# Side-chain replacements in a minibinder against an archaeal DUF86 protein

The site on this archaeal DUF86 domain-containing protein posed a problem of mixed chemistry: its helices placed leucines and alanines among glutamates and lysines, so a binder had to cover nonpolar surface while accommodating the charges beside it.

Target sequence: MDLVDKSRIEDKLANLENQLKSLQEKQSIPMGEYQKEGDLQAVVERRLQNSIQACIDIGMHIITEEGSRKPESYADIFTILEEMEVLDTELSNKLKEKAGFRNVLAHEYAQIMNDKVYKHLQDLETFKKFAESISNRFL

Starting minibinder, 87 residues: DNPFSVILRVFRDMPGLRAAKRYIANVERLLMAGGQVVEEERVRSMRRNMRGAIAFLERYLAEHGGELSEDEARKIRVGIILLRLWA

Predicted starting complex, target first:
Amino acid sequence: MDLVDKSRIEDKLANLENQLKSLQEKQSIPMGEYQKEGDLQAVVERRLQNSIQACIDIGMHIITEEGSRKPESYADIFTILEEMEVLDTELSNKLKEKAGFRNVLAHEYAQIMNDKVYKHLQDLETFKKFAESISNRFL
Amino acid sequence: DNPFSVILRVFRDMPGLRAAKRYIANVERLLMAGGQVVEEERVRSMRRNMRGAIAFLERYLAEHGGELSEDEARKIRVGIILLRLWA
């Protein structure tokens, strides 16, 4: 597996780390306070969207360079990574759920459910495990 | 596997990183101590060791970067990323 451009993966992981550091600082804010602060909500939504997009971009890069089948959706990227044994089933399923959530954030629906966003803010471990799996396999 | 064991494996063949490996091994040991509940004092010690590892690795890149292969430099940079993610 020496065909993968490791420098591109590293750059994407550094970007992911930057997004997660910002999010991690906000995990301690109570739900009640979070629900009152529109600027905070906007930052968290954007950082989560960017974090999920970084995982999508890394996965697409790997799939393209490995010559694997073309994914049919963002969620399918993580199915392909599972088929390649890069991700276990549990991690793959969590990332597919986040890909679906990213679509909600990107479309700017009139009412974004703050409780759903707050729940994702509390689960940064999925992103950390993705970074670990990618680093272990490709870097 | 935990993230710290991954980092130690990546650094295995890099003897110049002995101080960083010691910090990371301390983090792994503290992580495995006790049950599933992590005490505040143990968390503070883990964070101090992670910061020590990061500080050492950043200085090492600054002082020895010109002597490192691209593969070695990348391994150190990725190690820093992983440490920061879990800190």

All structures and changes in binding came from prediction, and none was measured. Each round modified the current lead, initially the starting design. Target residues are labelled as such; all others belong to the binder.

## Round 1: N2→G/L85→K

Loop residue N2 grazed target E132. L85, in helix 4, lay against target E17 and L20 and made a backbone hydrogen bond to target K128. The variant was expected to be a far weaker binder and could not be placed reliably. Charge near a target leucine was a plausible cause, although the glycine was not tested separately.

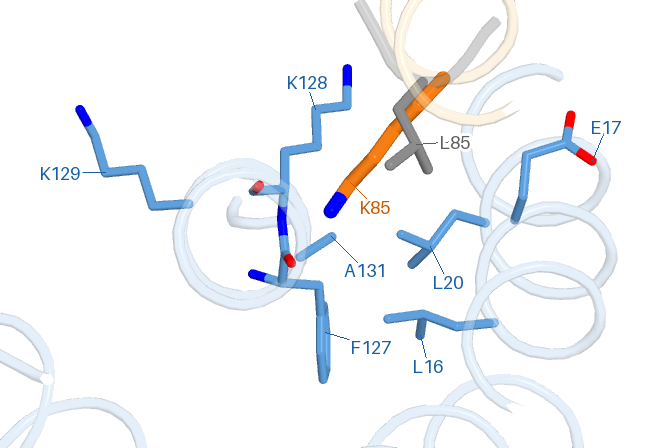
L85→K overlaid on the earlier pose near target E17, L20 and K128, with the old side chain gray, the new one orange and target residues blue. Here and below, any dashes link polar atoms that lie close in one sampled model; the text goes by what most predictions agree on, which may be fewer bonds.

## Round 2: V6→T/I81→L

V6, in helix 1, met target E132 and N136, while I81, in helix 4, covered target L13, A14 and E17. Predicted binding hardly changed. Leucine kept the isoleucine's partners, as suited a similar hydrocarbon. Threonine retained only target N136, and L82 lost target A131.

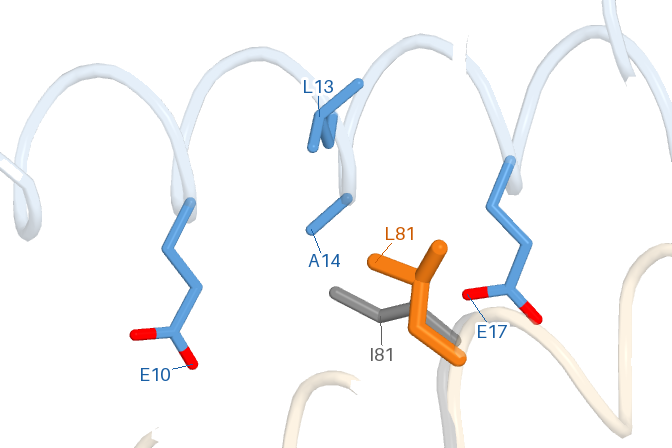
I81→L beside target L13, A14 and E17.

## Round 3: K75→T/L85→R

K75, in helix 4, brushed target L139, and L85 rested on target E17 and L20. The pair was expected to hurt badly, and no dependable complex emerged. As in round 1, suspicion fell on a positive charge at position 85.

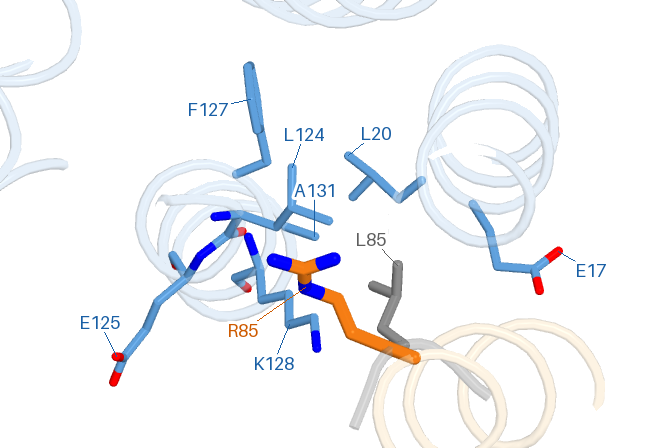
L85→R overlaid on the earlier pose near target E17, L20 and K128.

## Round 4: N2→D/R84→L

N2 lightly touched target E132, and R84, in helix 4, leaned on target E17. The result was far inferior by the score, with no reliable binding geometry. Adding an acid near one glutamate and removing a base near another could both have been costly.

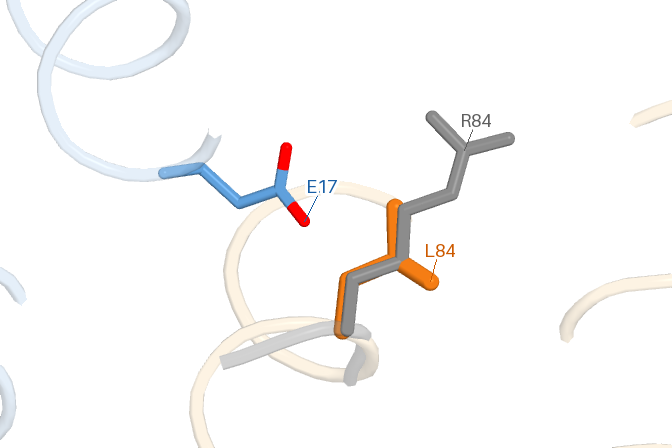
R84→L beside target E17.

## Round 5: L82→F/R84→K

L82, in helix 4, sat against target A131 and S135, and R84 against target E17. A much weaker binder was expected, and its placement was uncertain. The ring may have been too bulky, or lysine may have substituted poorly for arginine despite their shared charge.

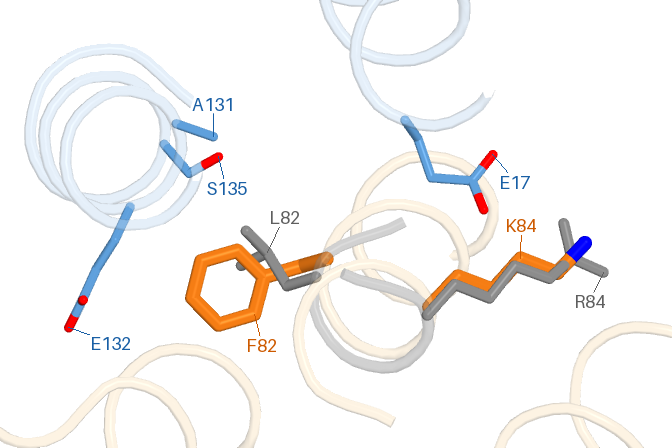
L82→F/R84→K with target E17, A131 and S135.

## Round 6: P3→E

P3, in helix 1, rested on target E132. Its replacement was about level by the score. The glutamate sat near the like charge of target E132, and W86 lost target K129, suggesting some tolerance in this region.

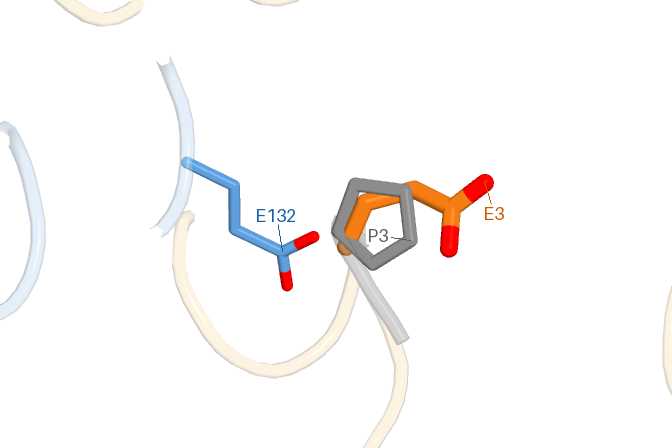
P3→E beside target E132.

## Round 7: V6→W/R77→G

V6 contacted target E132 and N136, while R77, in helix 4, formed a salt bridge with target E10. The pair was expected neither to help nor to hurt. Tryptophan lay against target S135 and N136, and glycine scarcely reached target E10. Either the bridge was dispensable or the larger ring offset its loss.

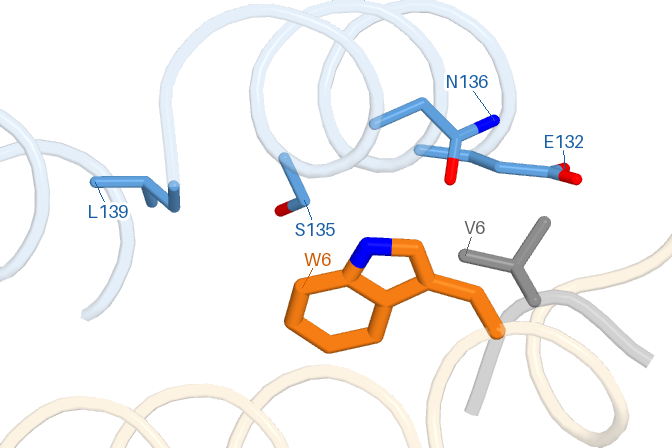
V6→W near target E132, S135 and N136.

## Round 8: P3→L/W86→F

P3 met target E132, and W86, at the end of helix 4, spanned target E125, K128 and K129. This variant was expected to be a weaker binder. With no trustworthy model of the complex, contacts could not explain the decline or assign it to either replacement.

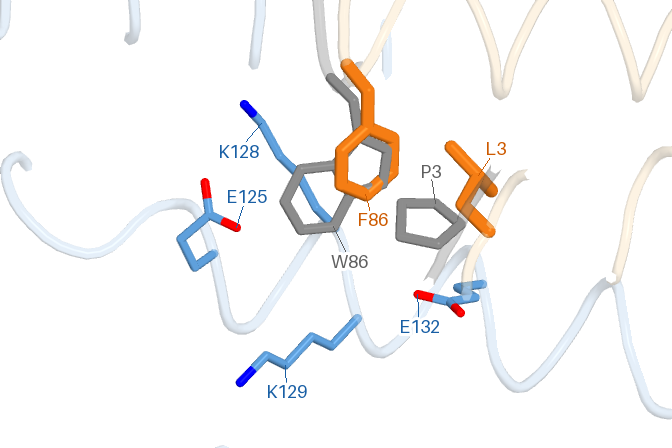
P3→L/W86→F with target E125, K128, K129 and E132.

## Round 9: D1→E/V78→R

The terminal D1 skimmed target E132, and V78, in helix 4, sat against L139 in a target loop. The replacements were expected to hurt severely and left the binding geometry unresolved. A long, charged side chain facing leucine seemed a likelier cause than the conservative exchange of acids.

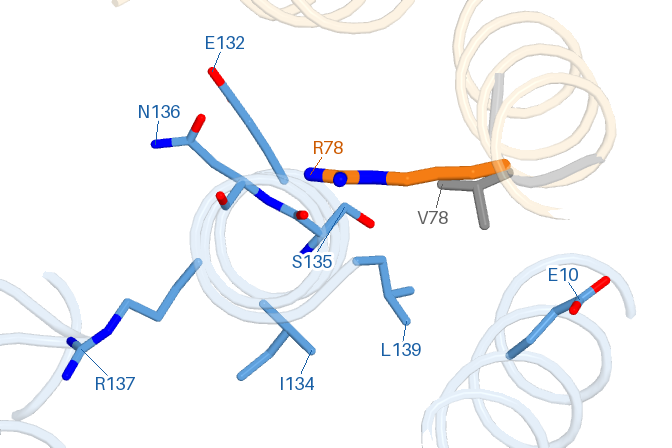
V78→R overlaid on the earlier pose near target E10, S135 and L139.

## Round 10: D71→E/I80→L

In helix 4, D71 grazed target K6, and I80 had no lasting target contact. Predicted binding stayed about the same. Neither new residue engaged the target steadily, consistent with mild changes outside the main interface.

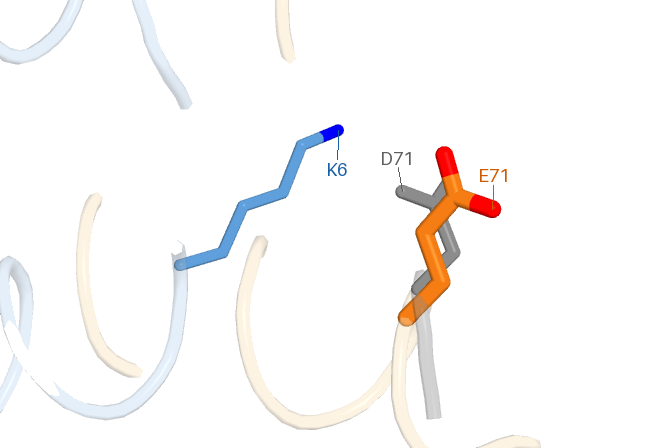
D71→E near target K6.

## Round 11: V78→Y

V78, the neighbor of target L139, was replaced alone. The variant was far inferior by the score and could not be positioned with confidence. Together with round 9, this suggested that position 78 had little room for a large side chain.

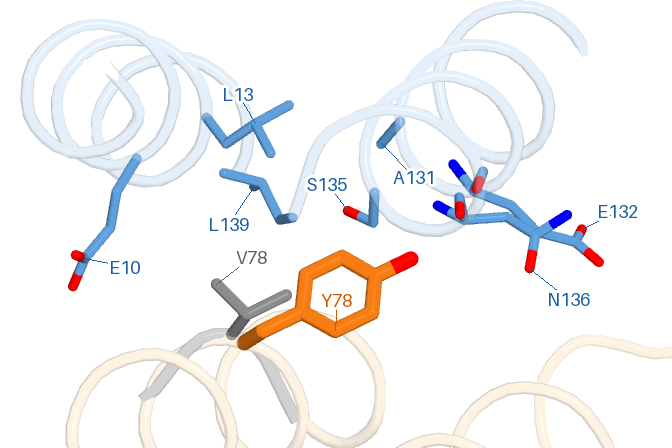
V78→Y overlaid on the earlier pose near target E10, L13, S135 and L139.

## Round 12: P3→L/Q36→P

P3 lay on target E132, while loop residue Q36 made no persistent target contact. A comparable binder was expected. Leucine preserved the contact, and the new proline stayed off the target. The decline in round 8 therefore probably involved F86, alone or combined with L3.

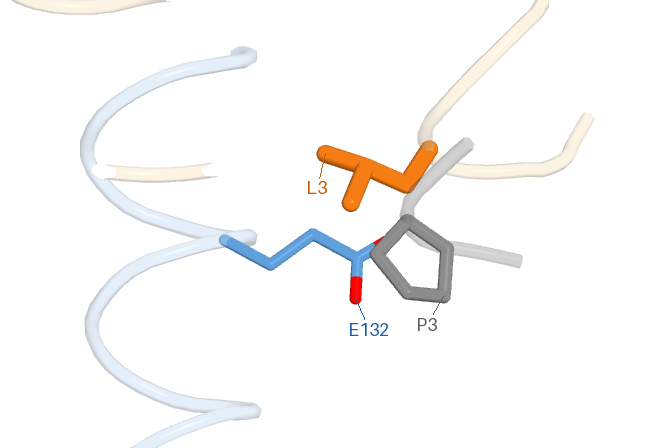
P3→L beside target E132.

## Round 13: L85→M

L85 touched target E17 and L20, with a backbone hydrogen bond to target K128. The replacement was expected to help, and this variant became the current lead. Methionine kept those interactions and added packing against target L16, K128 and A131. Its flexible, unbranched chain probably reached further between the target helices without bringing the charge of lysine or arginine.

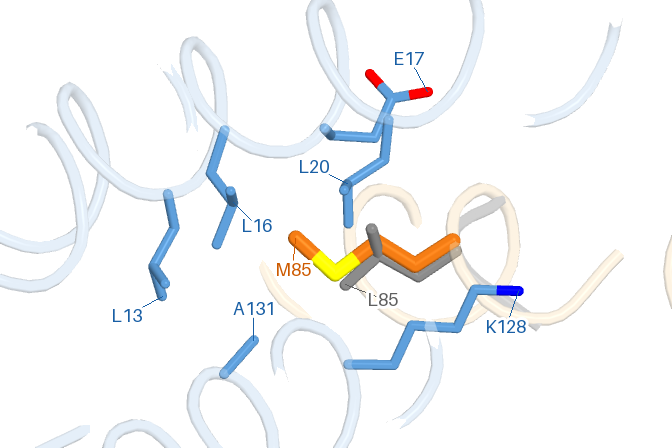
L85→M among target L16, E17, L20, K128 and A131.

## Round 14: W86→Q

In the lead carrying M85, W86 lay across target E125, K128 and K129. The replacement was roughly neutral by the score and was not kept. Glutamine only brushed target K128 and E132, while V6 lost target E132 and M85 lost its packing on target K128. The tryptophan's broad contact apparently contributed little net benefit.

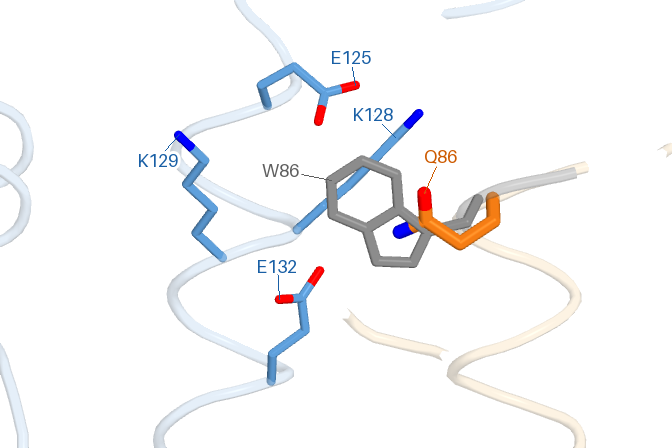
W86→Q near target E125, K128, K129 and E132.

## Round 15: D1→M/W86→F

D1 made glancing contact with target E132, and W86 covered target E125, K128 and K129. The variant was expected to be a far stronger binder and became the current lead. M1 still only grazed target E132, while F86 settled against target K128 and E132. V10 gained target S135, and K75 hydrogen-bonded to the backbone of target L139, although P3 lost target E132 and M85 lost its packing on target K128.

The smaller ring may have let the interface reseat, but neither replacement was isolated. Round 8 had included F86 with different residues at positions 1, 3 and 85, so its effect probably depended on context.

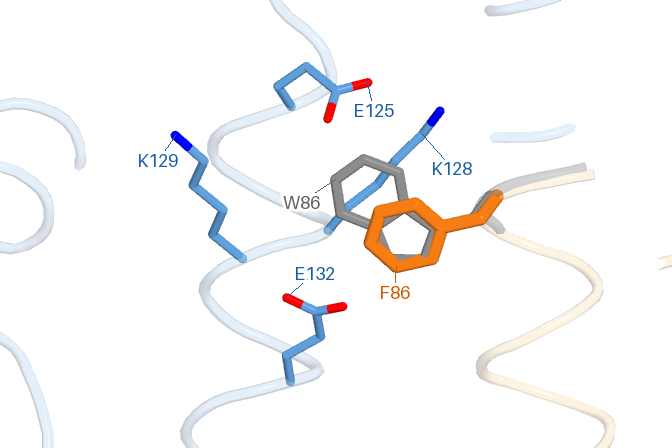
W86→F near target E125, K128, K129 and E132.

## Round 16: V10→M/A87→L

V10, in helix 1, contacted target S135 and L139, whereas the terminal A87 had no steady partner. The pair was superior by the score and was carried into the current lead. M10 only skimmed target L139, and L87 brushed target Q24.

Elsewhere, M1 gained target N136, N2 made a backbone hydrogen bond to target E132, and P3 regained that glutamate. V6 and F86 lost target E132, and K75 lost its hydrogen bond. The new side chains' light contacts did not explain the gain, which may have come from a repositioned N-terminus.

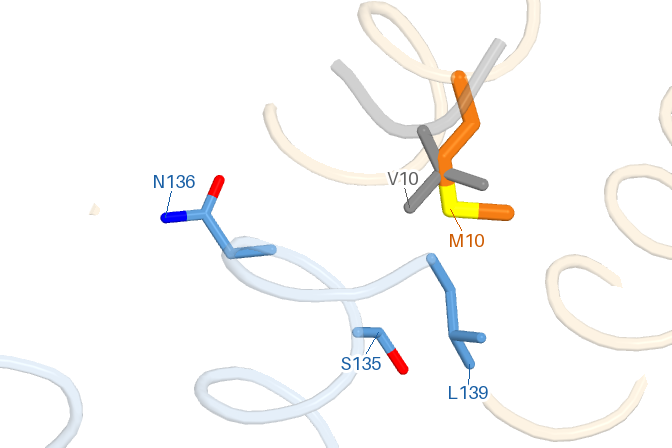
V10→M near target S135, N136 and L139.

## Round 17: R74→M/M85→W

R74, in helix 4, lay against target K6 and E10, while M85 nestled among target L16, E17, L20 and A131. The pair was expected to hurt greatly, gave no reliable complex and was dropped. Tryptophan may have overfilled the space around position 85, although losing arginine beside a glutamate could also have mattered.

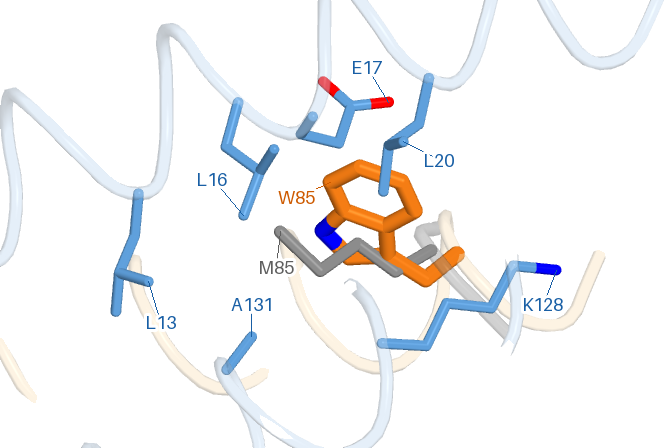
M85→W overlaid on the earlier pose near target L16, E17, L20 and A131.

## The final design and the target's preferences

The best design was that of round 16, carrying D1→M/V10→M/L85→M/W86→F/A87→L. It was expected to be a far stronger binder than the start, and its interface was modelled with confidence.

Final sequence: MNPFSVILRMFRDMPGLRAAKRYIANVERLLMAGGQVVEEERVRSMRRNMRGAIAFLERYLAEHGGELSEDEARKIRVGIILLRMFL

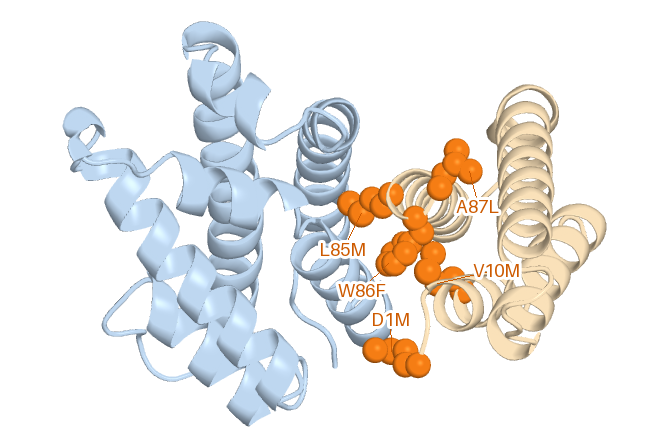
The final complex, with the target pale blue, the binder pale orange and side chains that differ from the start as orange spheres.

The predictions favored an interface carried by well-fitted nonpolar side chains on helix 4: a small valine at 78 against target L139, isoleucine or leucine at 81 over target L13 and A14, and leucine at 82 beside target A131. The clearest single gain came from flexible methionine at 85, reaching target L16 and L20. Phenylalanine at 86 was favored in combination with M1 and M85.

Arginines at 74, 77 and 84 met target E10 and E17. Every variant lacking R74 or R84 fared much worse, though each carried a second replacement, whereas losing R77 was tolerated alongside W6. The N-terminus and helix 1 added contacts with target E132, S135 and N136, and positions 3 and 6 accepted varied side chains. The predictions argued against bulk at 78 and, less directly, against a ring at 82 and positive charge or a large ring at 85.